Engineer: The target is a G3E family GTPase from Gemmiger formicilis, possibly a single domain: MFTSWGHETAHKYSHDELESILTTLDSGEYGAVLRAKGIVDGGDTWYEFDMVPGEHEIRTCGPDVTGKVCVIGSQLKEHEVEELFHA

The starting nanobody, numbered sequentially, is: QVQLQESGGGLVQPGGSLRLSCAASGSLFEDDIMGWYRQAPGKQREQVATIFGTGITEYADSVKGRFTISRDNAKNTVYLQMNSLKPEDTAVYYCNAKRYDLNEGQTESWGQGTQVTVSS

Backbone model:
Amino acid sequence: MFTSWGHETAHKYSHDELESILTTLDSGEYGAVLRAKGIVDGGDTWYEFDMVPGEHEIRTCGPDVTGKVCVIGSQLKEHEVEELFHA
Amino acid sequence: QVQLQESGGGLVQPGGSLRLSCAASGSLFEDDIMGWYRQAPGKQREQVATIFGTGITEYADSVKGRFTISRDNAKNTVYLQMNSLKPEDTAVYYCNAKRYDLNEGQTESWGQGTQVTVSS
Repeated sequence: MFTSWGHETAHKYSHDELESILTTLDSGEYGAVLRAKGIVDGGDTWYEFDMVPGEHEIRTCGPDVTGKVCVIGSQLKEHEVEELFHA
Repeated sequence: QVQLQESGGGLVQPGGSLRLSCAASGSLFEDDIMGWYRQAPGKQREQVATIFGTGITEYADSVKGRFTISRDNAKNTVYLQMNSLKPEDTAVYYCNAKRYDLNEGQTESWGQGTQVTVSS
């Protein structure tokens, strides 16, 4: 069954950390991920990311009030996804 | 919040076919999860089929090979083609939409349901 997990986050993510997180989600280790997206605080800048199976993109963007992340997939291990994002 | 309206239910003989439609108010987003669920009297509502975005689908084992979910984003409509119908498929069929908005969070919408009855 397809579900979504979403969370606000105050964690600050480096570009390398986001690359690692999205690559891990794409591996299938935490469920069959169909999409991940978010806008997060990166410290010196903010990042917007989008991921679908086999590809992802991370872009700089303007700030928001808080970081927000969402993962859409099947049989998601939601607690482990939450820990992966440090949310 | 999207509003959903089902149609296409009815009475059909075993082995017959029906096509259910679910019209959504407003635009369907690519990452909306659309689905069909069913509930027979005295049973829990169960997933029948779901479709994500541009066409990735899941089916309950009991309907694989007989039912096909599809989605027409231009018409904001989801379909369930039901072939080789069996008496066990008798239920109220509900359309469902799940959406996660980064600003507004998780929302879920249900239609009112359409009755499918498979009987001789």

Analyst: All structures and binding outcomes here are computed predictions, with no measurements behind them.

Engineer: The first design is L102F, in the binder's CDR3, where leucine rests against target K37, G38, K68 and V69. Would you keep it or drop it?

Analyst: Either way; predicted binding hardly shifts, so the starting design remains the running best. Phenylalanine trades target K37 and G38 for C70, and binder N103 loses its hydrogen bond to target K68. The ring seems to rearrange contacts without a net gain.

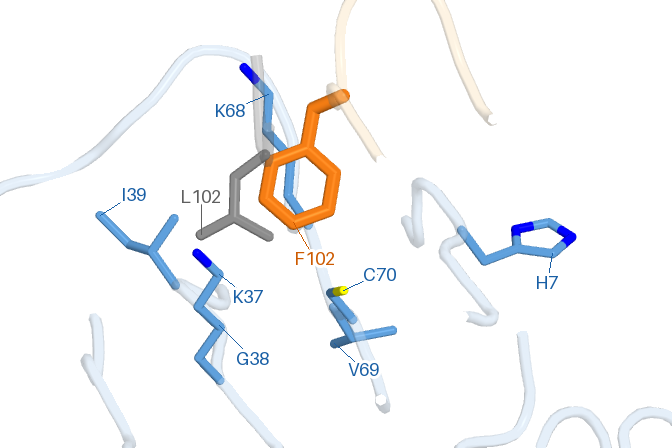
L102F beside target K37, G38, K68, V69 and C70, with the old side chain gray, the new one orange and the target blue. Throughout, dashed lines are the polar contacts of just the one model drawn; the discussion ignores those that don't recur across predictions.

Engineer: Binder Y100, also in CDR3, lies against target G6 and C70. Does Y100K leave affinity intact?

Analyst: No, predicted affinity drops sharply, and no reliable bound arrangement emerges. A flexible, charged lysine is probably a poor replacement for a flat ring over these small residues.

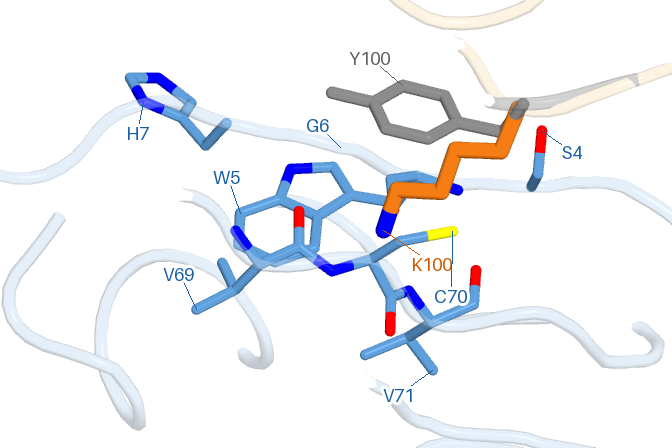
Y100K overlaid on the earlier pose, near target S4, G6 and C70.

Engineer: Binder I56, in CDR2, touches target L34. If we swap in I56D together with Y100H, does the binder hold on any differently?

Analyst: Yes, it is predicted to hold better, and this becomes the running best. Histidine keeps the tyrosine's contacts and adds a hydrogen bond to target S4, while aspartate touches target F2 as well as L34. A smaller polar ring may suit that strand, though either substitution could supply the gain.

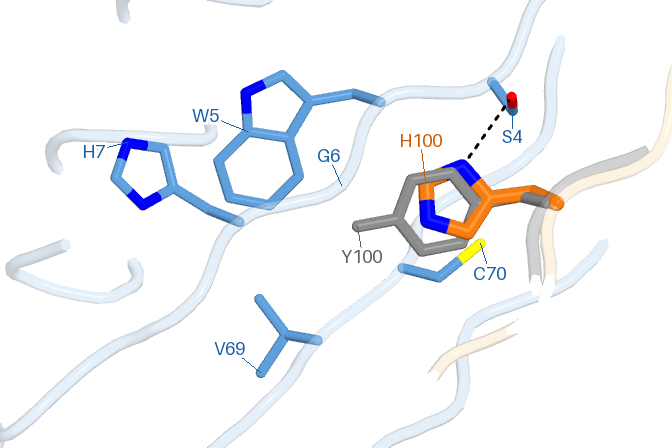
Y100H near target S4, G6 and C70.

Engineer: In CDR1, binder D31 forms salt bridges with target R35 and K37 and touches I72. What's the verdict on D31N plus L102W, which replaces the leucine beside target K37 and V69?

Analyst: Unfavourable, with much weaker predicted binding and no dependable pose. Asparagine lacks the charge for those bridges, and tryptophan may be too bulky, but their effects can't be separated.

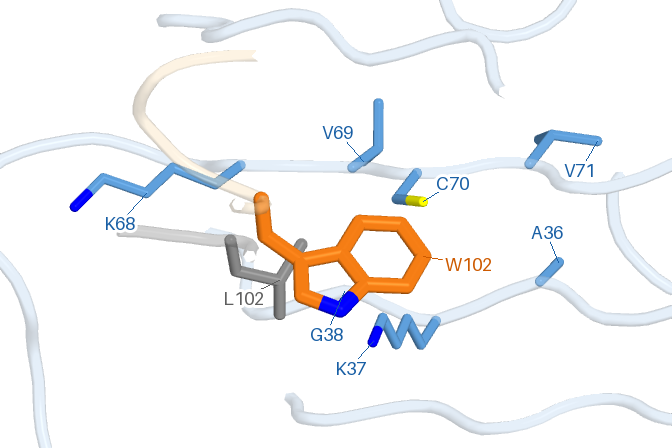
L102W superimposed on the earlier pose, among target K37, G38, K68 and V69.

Engineer: Binder I33, in CDR1, contacts target F2, T3 and I72. True or false: I33M strengthens binding when D31M and H100M also replace the bridging aspartate and the hydrogen-bonding histidine.

Analyst: False; computed binding is far weaker, and the binder's placement is uncertain. Flexible methionines replace a branched side chain, a charge and a ring, and any of those losses could matter.

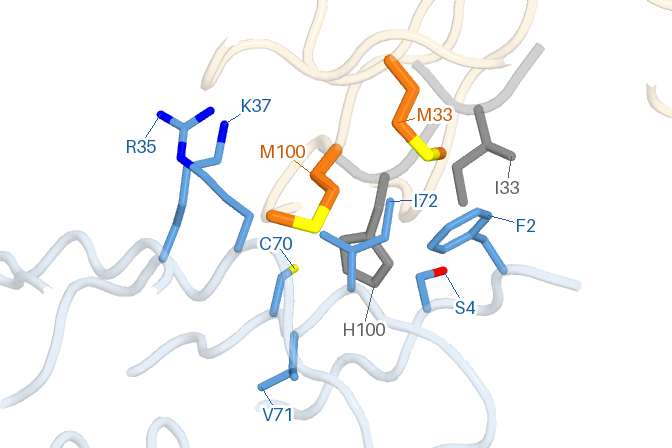
H100M and I33M with target F2, S4, C70 and I72.

Engineer: The next design alters the same CDR1 contacts through D31G and I33L, and adds I51D in CDR2, where isoleucine only grazes target F2. Keep or drop?

Analyst: Drop it; predicted binding suffers badly, with no trustworthy pose. Glycine can't form the salt bridges, and a charge at the normally inward-facing binder position 51 might disturb the fold.

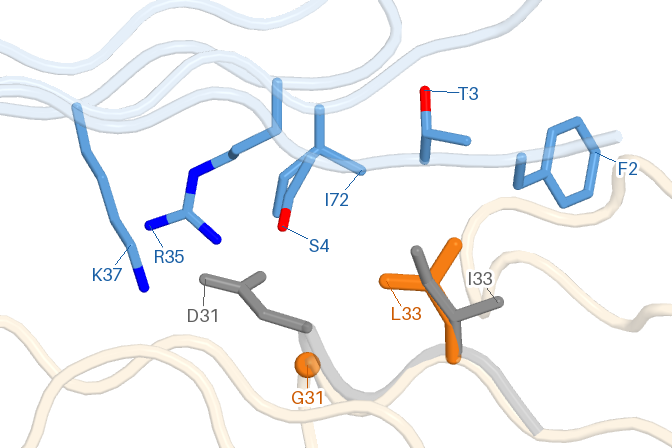
I33L and D31G laid over the earlier pose, near target F2, R35, K37 and I72.

Engineer: Binder T50 in CDR2 just brushes target F2, and binder K98 in CDR3 has no lasting contact. Do T50A and K98R leave affinity intact?

Analyst: Predicted affinity actually increases, and both join the running best. Alanine settles against target F2, and arginine hydrogen-bonds to that residue's backbone. Binder D56 loses its contact with target F2, and binder E58 its hydrogen bond to target S74. A snugger fit, arginine's longer reach, or both may outweigh those losses.

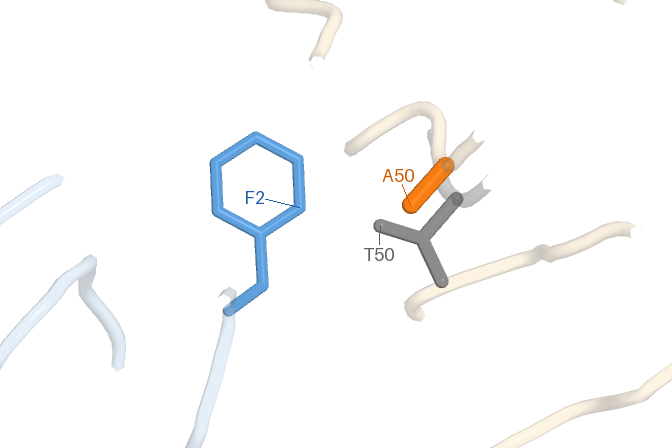
T50A beside target F2.

Engineer: Binder F52, in CDR2, lies against target L34, R35 and I72. With F52Q, plus I51L at its scarcely contacting neighbour, does the hold change?

Analyst: Yes, the modelled hold is far weaker. Binder L51 still only skims target F2. Glutamine touches target F2, L34 and I72 but misses R35, and binder Q47 in the framework loses target M1. I suspect this largely hydrophobic patch misses the aromatic ring.

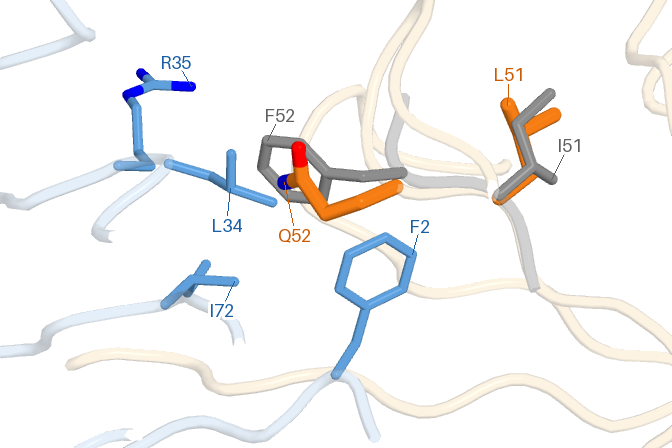
F52Q and I51L with target F2, L34, R35 and I72.

Engineer: Also in CDR2, binder G53 makes no consistent contact, while D56 touches target L34. What's the verdict on G53L with D56I?

Analyst: Unfavourable, with weaker predicted binding. Leucine finds no stable partner, isoleucine touches target L34 and P53, and binder E58 regains its bond to target S74. These contacts don't explain the decline.

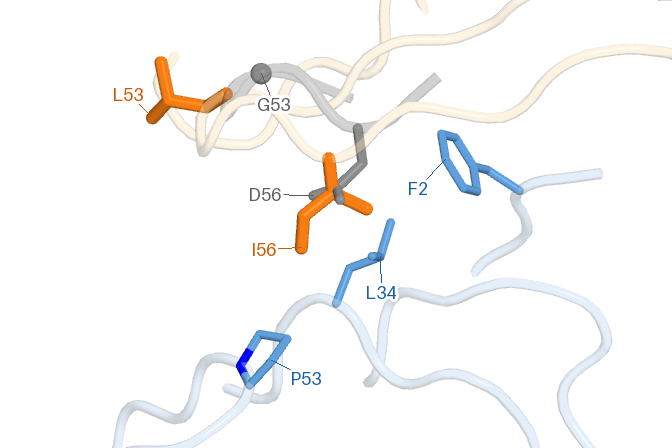
D56I and G53L near target F2, L34 and P53.

Engineer: Binder E58, in CDR2, sits against target M1 and F2 and hydrogen-bonds to the F2 backbone. True or false: E58W strengthens binding.

Analyst: False; predicted binding falls steeply, and no convincing complex forms. Tryptophan can't accept hydrogen bonds as a carboxylate does, and it may crowd the start of the target chain.

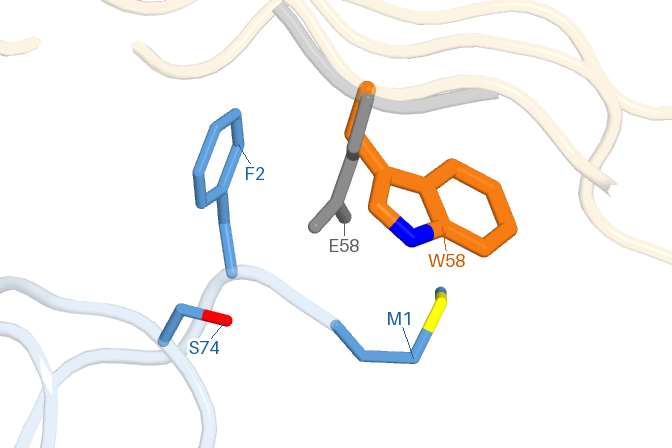
E58W placed on the earlier pose, near target M1, F2 and S74.

Engineer: Binder D31 still bridges to target R35 and K37, and binder I33 touches target F2, T3 and I72. Does affinity survive D31N with I33M?

Analyst: No, computed affinity drops heavily, leaving the pose unresolved. Every design so far that removes this aspartate fares much worse. That suggests its charge matters, although other substitutions always accompany the loss.

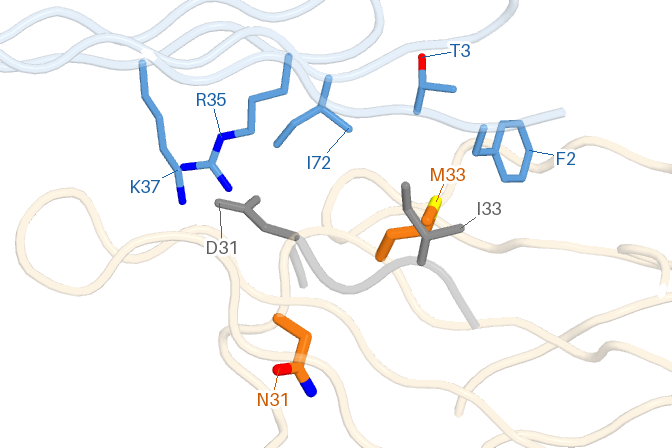
I33M and D31N with target F2, T3, R35, K37 and I72.

Engineer: Binder M34 in CDR1 and T54 in CDR2 have no regular target partners, while N103 in CDR3 hydrogen-bonds to target K68. If we swap in M34I, T54R and N103Y, is the hold any different?

Analyst: Yes, it is predicted to improve, and all three enter the running best. Tyrosine lies against target D64 and K68 and hydrogen-bonds to D64, in a loop. Arginine touches target V52 but sits near the like-charged R35, and isoleucine makes no steady contact. The tyrosine's ring and hydroxyl offer a plausible explanation, but its share isn't isolated.

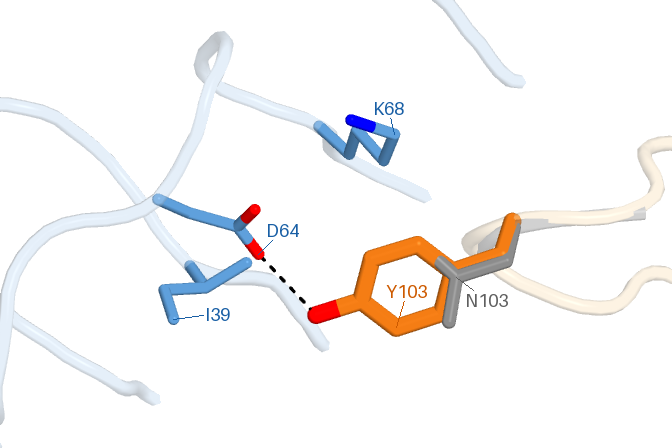
N103Y beside target I39, D64 and K68.

Engineer: Binder E58 now hydrogen-bonds to the target backbone at M1 and F2, and binder R98 does so at F2. What's the verdict on E58K with R98K?

Analyst: Strongly unfavourable for predicted binding. Binder K58 still touches target M1 and F2, but neither lysine makes those backbone bonds. Binder Q106 also loses its bond to the backbone of target S4. Contact alone apparently can't replace this hydrogen bonding.

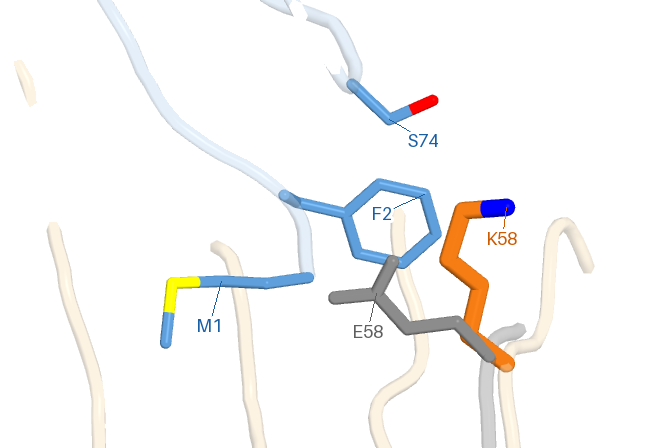
E58K near target M1, F2 and S74.

Engineer: E58Y replaces that same glutamate, and Y103F removes the hydroxyl from the binder ring beside target D64 and K68. True or false: together they strengthen binding.

Analyst: False; modelled binding is far weaker. Binder Y58 touches target M1 and F2 without hydrogen bonds, and binder F103 leaves target D64 and K68 for I39. Binder Q106 again loses its bond to the target backbone. Lost polar anchoring at either substituted site could be responsible.

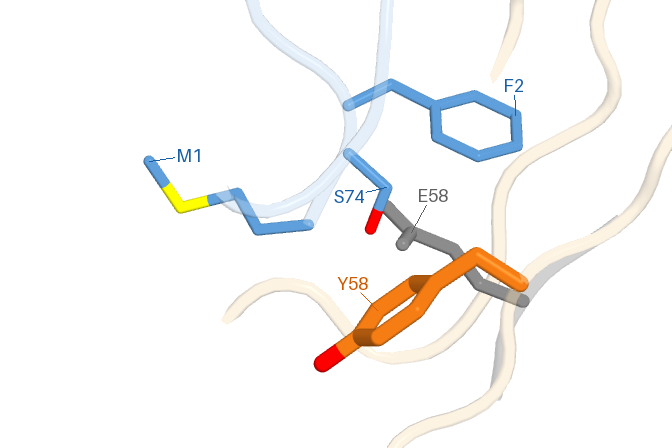
E58Y near target M1, F2 and S74.

Engineer: Now take G53L alone, at the CDR2 glycine with no consistent target contact. Would you keep it?

Analyst: Keep it; predicted binding improves, making this the running best. The contacts don't show why: leucine has no steady partner, binder R54 leaves target V52, and binder H100 loses its bond to target S4. A change in loop shape is possible. The result hints that D56I caused the earlier pair's decline, though the surrounding sequence now differs.

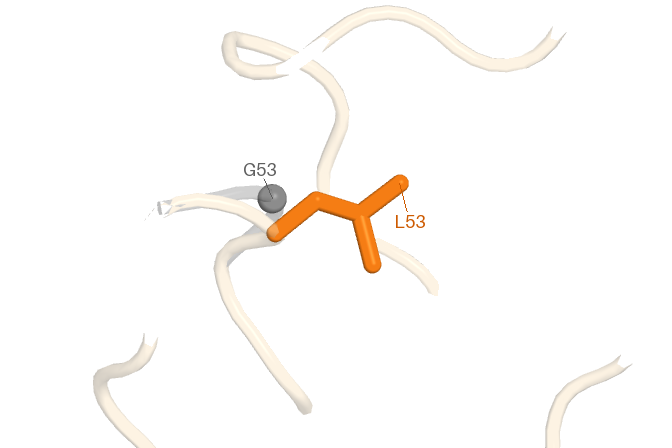
G53L, with no target residue close enough to draw.

Engineer: Binder F52 now nestles among target F2, L34, R35 and I72. Does F52M leave affinity intact?

Analyst: No, predicted affinity drops sharply. Methionine keeps target F2, L34 and I72, but both it and binder R54 lose contact with target R35, although binder H100 recovers its bond to target S4. Hydrophobicity alone seems insufficient; a flat aromatic face may be needed against the arginine.

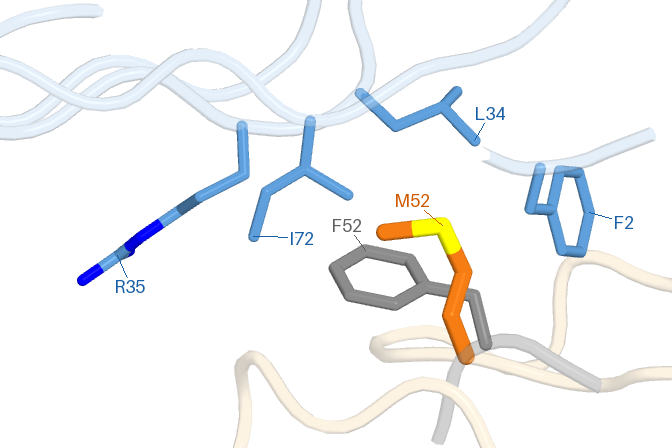
F52M among target F2, L34, R35 and I72.

Engineer: If F52N replaces that ring and D56E lengthens the binder aspartate beside target L34, does the binder hold on differently?

Analyst: Yes, it is expected to lose much of its hold. Asparagine only grazes target L34, and glutamate scarcely reaches L34 and P53. Binder R54 shifts from target R35 to V52, and binder H100 loses target G6. Losing the ring is the likely cause, as with glutamine and methionine, but D56E may contribute.

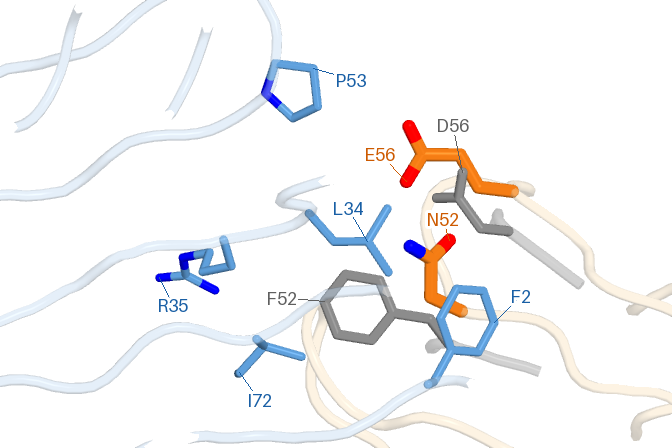
F52N and D56E with target F2, L34, R35, P53 and I72.

Engineer: Which design is best overall?

Analyst: The one carrying M34I, T50A, G53L, T54R, I56D, K98R, Y100H and N103Y. It has a confidently modelled interface and is predicted to bind far better than the start: QVQLQESGGGLVQPGGSLRLSCAASGSLFEDDIIGWYRQAPGKQREQVAAIFLRGDTEYADSVKGRFTISRDNAKNTVYLQMNSLKPEDTAVYYCNARRHDLYEGQTESWGQGTQVTVSS

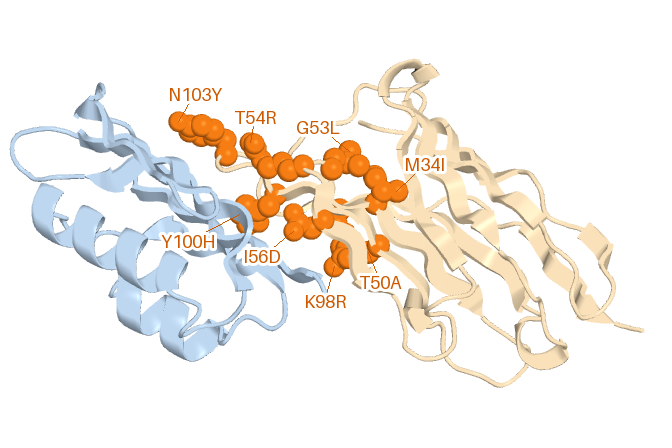
The final complex, with the target pale blue, the binder pale orange and side chains that differ from the start as orange spheres.

Engineer: What does this target want from a binder?

Analyst: The predictions favour an aromatic ring at binder position 52, against target F2, L34, R35 and I72, and a glutamate at binder position 58, bonding to the backbone of target M1 and F2. Single substitutions support both, as well as leucine at binder position 53, whose benefit is unexplained.

On evidence from combined substitutions, they also favour a negative charge at binder position 31, facing target R35 and K37. They prefer the binder's small A50 and long, hydrogen-bonding R98 around target F2, its compact H100 ring over target G6 and C70, its D56 beside target L34, and its Y103 hydroxyl reaching target D64.

In the binder, they argue against neutralising D31, putting non-aromatic side chains at 52, placing bulky aromatics or lysine at 58, and using lysine at 100. Enlarging L102 brings no predicted benefit.